Interviewer: A phenylalanine sits between an isoleucine and a nearby leucine in one greasy loop of our target, a DUF2141 domain-containing protein from Sphingomonadales. The binder is an 84-residue helical minibinder.

Target: MSKFVSGLLAAALLTAGSTAEAMGRVIPNDLSNCRSGPSTLVQIDGIKTSSGKIRVQSYRGTSADWLEKGRWLARIEVPARAGSMTVCVPLPEAGVYGIAVRHDVNGNGKTDISKDGGGMSNNPGINIFNLGKPSYKKTAFSVGDAPRTISITMKYM

Starting binder: QDFFDAEEFISLLRKLKNSDDPEEQEDLMEEIQEIIKAARRRERASGDGGSFESALEDLFSNNPEVKELLKFVAYFIFVYNINQ

Where do they meet?

Designer: That phenylalanine is the target's F129, flanked by I128 and L131. The binder's helices 2 and 3 meet this loop, while helix 4 also reaches the target's I113, M157 and the strand around G118. All structures and outcomes here are computed, not measured. Edited residues are the binder's, and whatever they touch is the target's.

Interviewer: In E53Q+L56I+L70K, helix 3's E53 starts against F129, L56 grazes I128 and F129, and helix 4's L70 rests on I128. Which way does binding move?

Designer: Downward, in the prediction. Q53 keeps F129 and I56 only brushes I128, while K70 has no steady contact. A charge probably suits I128 poorly, though the edits aren't tested separately.

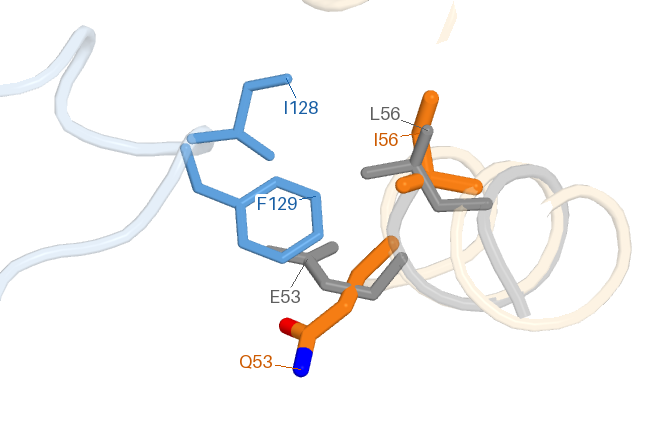
L56I and E53Q near target I128 and F129, with the old binder laid onto the new pose; old side chains are gray, new ones orange and target residues blue. Here and below, any dashes link polar atoms that lie close in one sampled model; the text counts only contacts that most of the models share.

Interviewer: I77L+I82L changes helix 4, where I77 touches L131 and G132, and I82 touches A100, R102 and G118. A better or a worse binder?

Designer: A better one, as modelled, and the best design so far. L77 keeps L131, and L82 adds M120 to its contacts. Leucine branches farther from the backbone, which may suit both the helix and this surface.

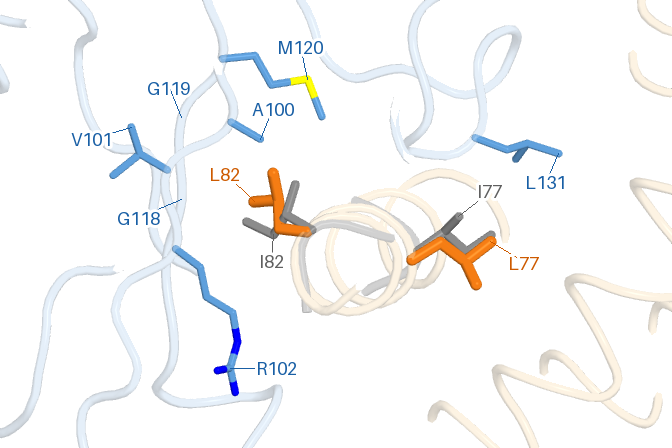
I82L and I77L with target A100, R102, G118, M120 and L131.

Interviewer: Building on that, take L56K+F78M+Q84N. L56 lies on F129 and L131, F78 spans G118, M120, I126, G132 and K155, and the terminal Q84 touches L67. Is binding lower or higher?

Designer: Predicted higher, so all three stay. K56 keeps F129, and M78 loses only K155. N84 hydrogen-bonds to Y59 and the L67 backbone, touches K69, and bonds to W72 through its own backbone. The shorter amide may anchor the tail, but it can't take sole credit.

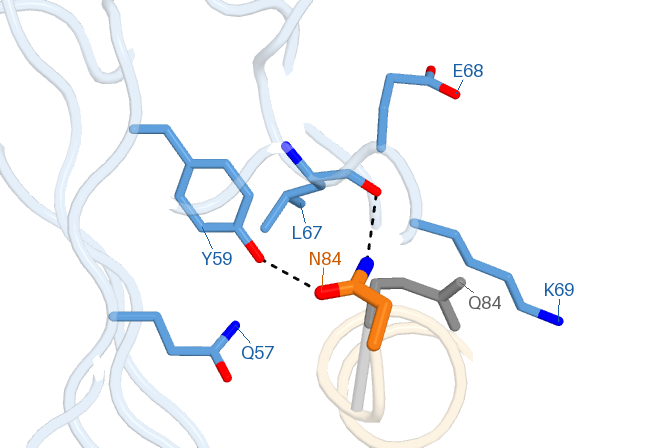
Q84N with target Q57, Y59, L67 and K69.

Interviewer: Does it bind better with K56L+Y75I+V79Y? K56 meets F129. In helix 4, Y75 covers I126, K155, Y156 and M157, and V79 touches I113, D116, G117 and M157.

Designer: No, it's predicted to bind worse. L56 still meets F129, but I75 keeps only M157, and Y79 only D116 and G117. Isoleucine likely can't cover what the ring does, and tyrosine may be too bulky at 79.

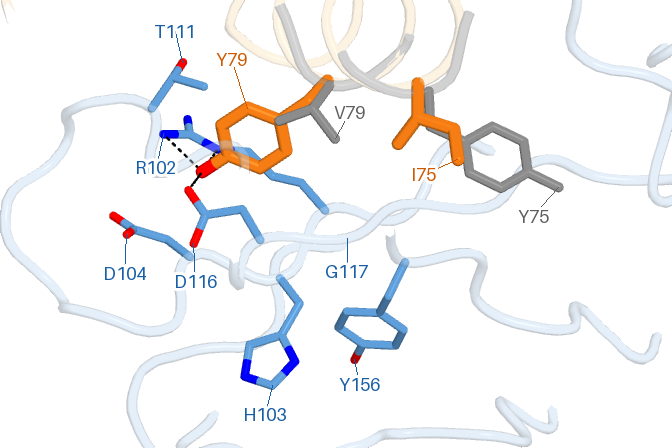
V79Y and Y75I with target D116, G117 and Y156.

Interviewer: K37 in helix 2 leans on L131. Does K37R shift binding in either direction?

Designer: No real shift is predicted, and lysine stays. R37 hardly reaches L131, suggesting this contact matters little.

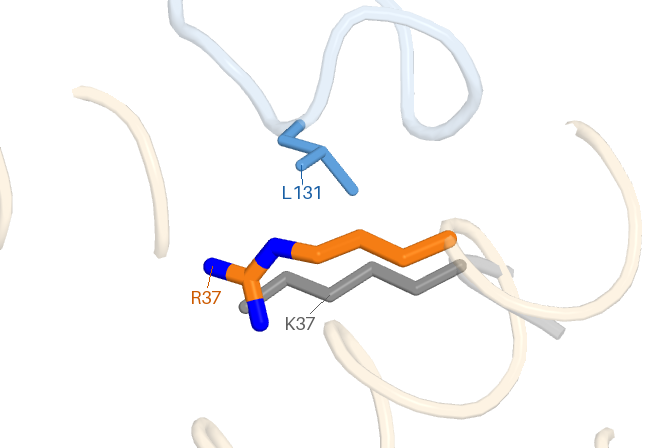
K37R beside target L131.

Interviewer: For F60N+L70I+L82N, helix 3's F60 sits on F129, L70 on I128, and L82 on L67, R102 and G118. Better or worse?

Designer: Worse, by the prediction. N60 lets go of F129, and I70 keeps I128. N82 touches A100 and hydrogen-bonds to the V101 and G119 backbones, while the binder's N84 loses its bond to Y59. The new bonds may not repay the loss of two greasy side chains.

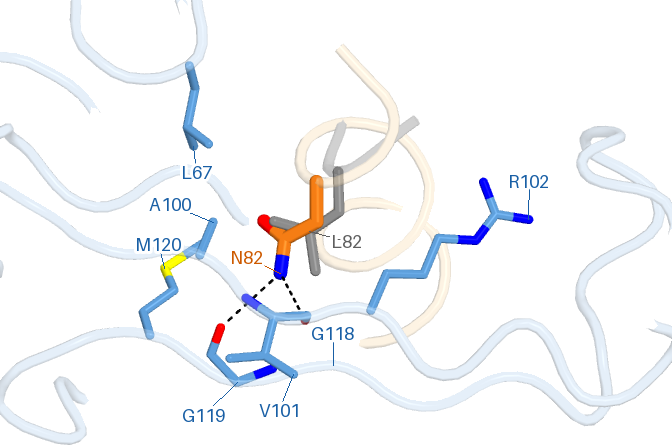
L82N with target L67, A100, V101, R102 and G119.

Interviewer: Next is F72Q+N84A. F72 in helix 4 touches M157, and N84 holds Y59, L67, K69 and W72. Lower or higher?

Designer: Computed binding is lower. Q72 still reaches M157, but A84 merely skims L67, K69 and W72, with the hydrogen bonds gone. That fits an anchoring role for asparagine, although losing the ring at 72 may also cost something.

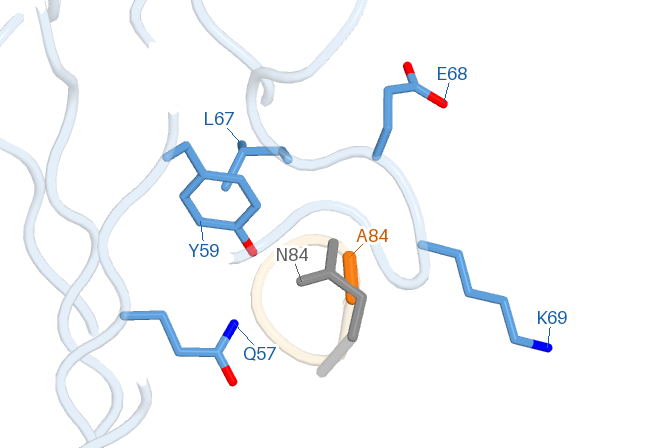
N84A with target Q57, Y59, L67 and K69.

Interviewer: L70A shrinks a residue resting on I128. Does it bind better?

Designer: Yes, the prediction improves, making this the best design so far. A70 still touches I128, and the binder's N81 picks up K133, though its L13 and I36 leave I128. Perhaps a small side chain lets helix 4 settle more comfortably.

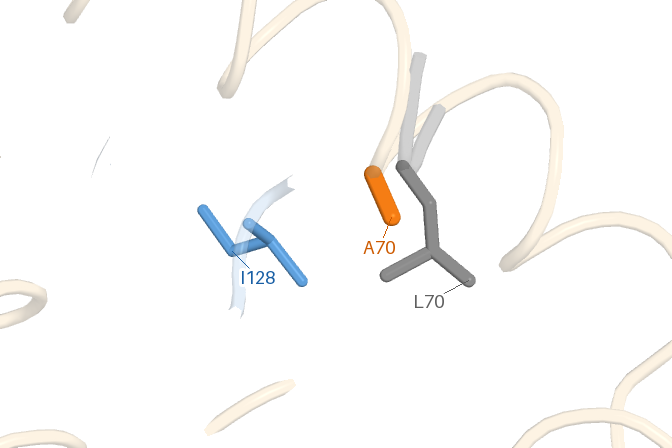
L70A beside target I128.

Interviewer: In F3K+G49P+Y75H, neither F3 near the N terminus nor G49 in helix 3 has a steady contact. Y75 covers I126 and K155 through M157. Which direction?

Designer: Predicted binding deteriorates. K3 and P49 make no lasting contact either. H75 hydrogen-bonds to the D116 backbone but gives up I126 and K155. The smaller ring could be responsible, or proline could disturb helix 3.

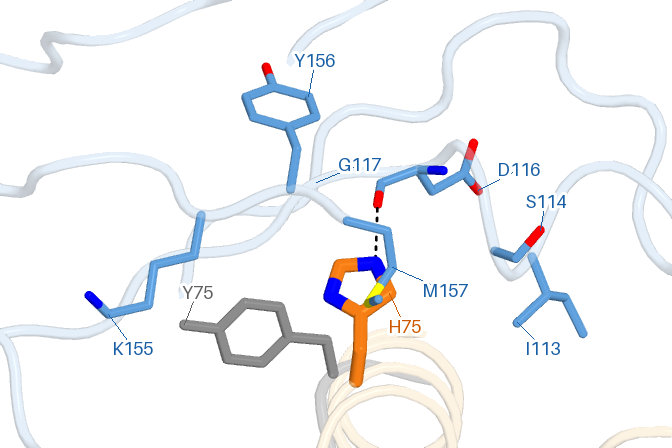
Y75H with target D116, K155, Y156 and M157.

Interviewer: With Q33L+F72Y, helix 2's Q33 starts on L131 and F72 on M157. What sort of binder results?

Designer: A far worse one, as modelled. L33 and Y72 keep the same partners, so the contacts don't explain the drop.

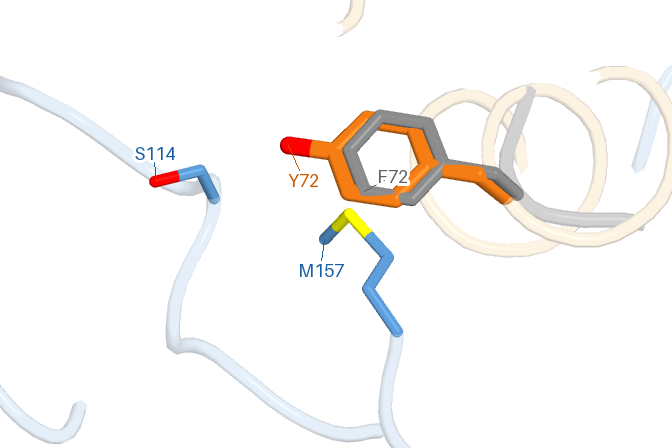
F72Y with target S114 and M157.

Interviewer: A74 in helix 4 nestles against I126, N127 and I128. Is binding lower or higher after A74G?

Designer: Lower, in the prediction. G74 only grazes those residues and G132, and the binder's A70 loses I128. The methyl probably fills a small space, and glycine also tends to loosen a helix.

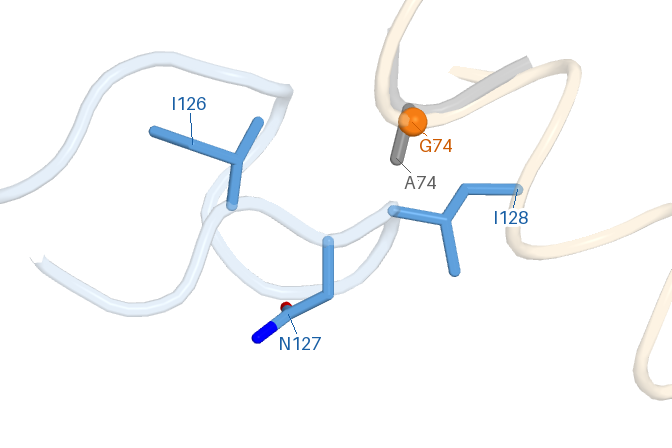
A74G with target I126, N127 and I128.

Interviewer: V73A+F76A trims helix 4, where V73 touches I128 and F76 touches M157. Does that bind better?

Designer: Yes, it's predicted to, and both edits carry forward. A73 barely reaches I128, while A76 now touches I113, as do the binder's L16, Q25 and M29. Removing bulk may make room for I113 among the helices.

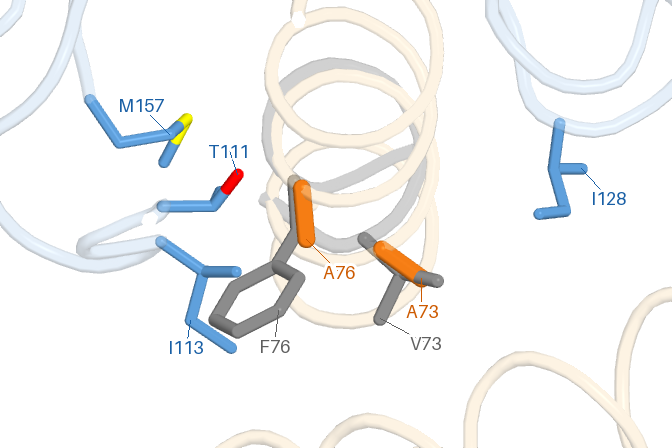
F76A and V73A with target T111, I113, I128 and M157.

Interviewer: For V79L+N83M, V79 now touches T111, I113, D116 and G117. In the tail, N83 touches R102 and hydrogen-bonds to R55, T111 and the G109 backbone. Up or down?

Designer: Neither, by the prediction, so the edits aren't kept. L79 has the same partners, and M83 keeps only R102. Those hydrogen bonds may be dispensable, or offset by new contacts such as the binder's Y80 on T111.

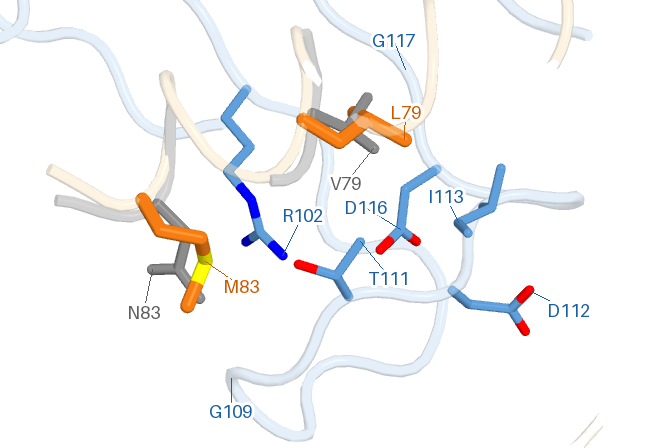
V79L and N83M with target R102, G109, T111, I113 and D116.

Interviewer: Consider F72Y+Y75H+V79L. F72 now touches I113 and M157, Y75 still covers I126 and K155 through M157, and V79 meets T111, I113, D116 and G117. Better or worse?

Designer: It's predicted to stay comparable, and the best design so far stands. Y72 and L79 keep their partners. H75 trades I126 and K155 for I113 and a bond to the D116 backbone. Histidine therefore seems tolerable, at least in this company.

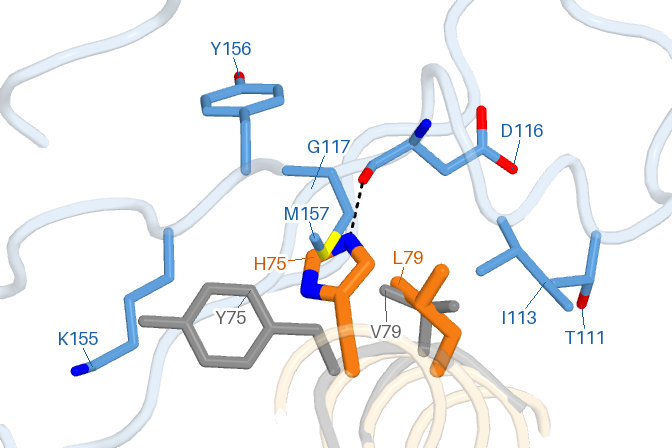
V79L and Y75H with target T111, I113, D116, Y156 and M157.

Interviewer: And F72Y alone, starting from those contacts with I113 and M157? Lower or higher?

Designer: Essentially the same, as computed, so phenylalanine stays. Y72 keeps M157 and loses I113. This casts suspicion on Q33L for the earlier large drop, although the surrounding binder has changed since.

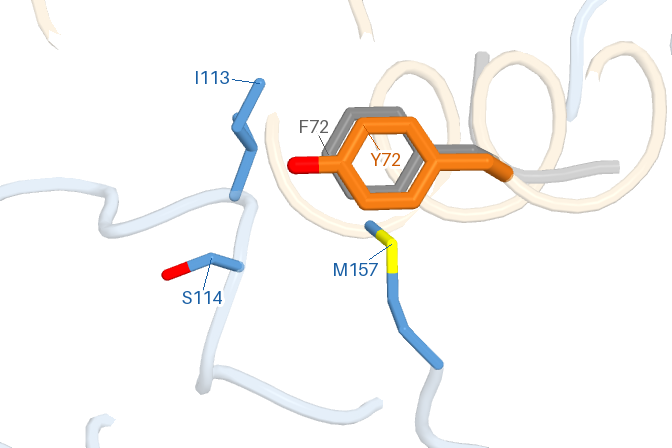
F72Y with target I113, S114 and M157.

Interviewer: In F60L+A74G+Y75H, F60 starts on F129, A74 on I126 through I128, and Y75 on I126 and K155 through M157. Does it bind better?

Designer: No, the prediction is worse. L60 keeps F129, H75 again bonds to the D116 backbone while losing I126 and K155, and G74 scarcely touches the loop. Glycine is the likeliest cause, since it also hurts alone.

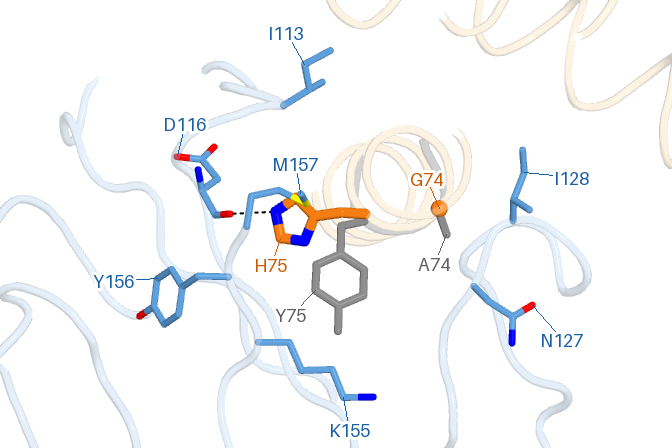
Y75H and A74G with target D116, N127, I128, Y156 and M157.

Interviewer: Which design comes out best overall?

Designer: The one carrying L56K+L70A+V73A+F76A+I77L+F78M+I82L+Q84N. It is predicted to bind far better than the start, with a confidently modelled interface.

Final binder: QDFFDAEEFISLLRKLKNSDDPEEQEDLMEEIQEIIKAARRRERASGDGGSFESAKEDLFSNNPEVKELAKFAAYALMVYNLNN

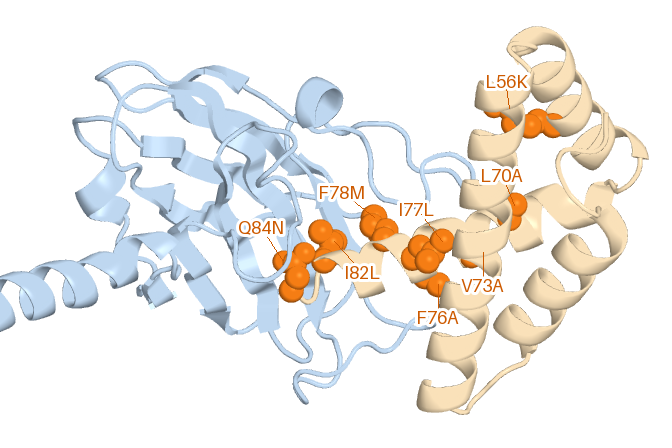
The final complex, with the target pale blue, the binder pale orange and side chains that differ from the start as orange spheres.

Interviewer: What does this target want from a binder?

Designer: The predictions favor a close-fitting helix 4. It does best with alanine at 70 and 74 against the target's I128 loop, and with the alanine pair at 73 and 76. Larger nonpolar residues belong at 77, 78 and 82, where leucine, methionine and leucine meet the target's L131, I126 and G118 region.

They also favor rings at 72 and 75 beside the target's M157, valine or leucine at 79, phenylalanine at 60 on the target's F129, and asparagine at 84 bonding to the target's Y59. Several of these preferences rest on grouped edits.

The clearest thing to avoid is glycine at 74. Less certainly, the predictions disfavor leucine at 33, lysine at 70, isoleucine at 75, tyrosine at 79, alanine at 84, and polar replacements at 60, 72 and 82 that give up a ring or a greasy chain.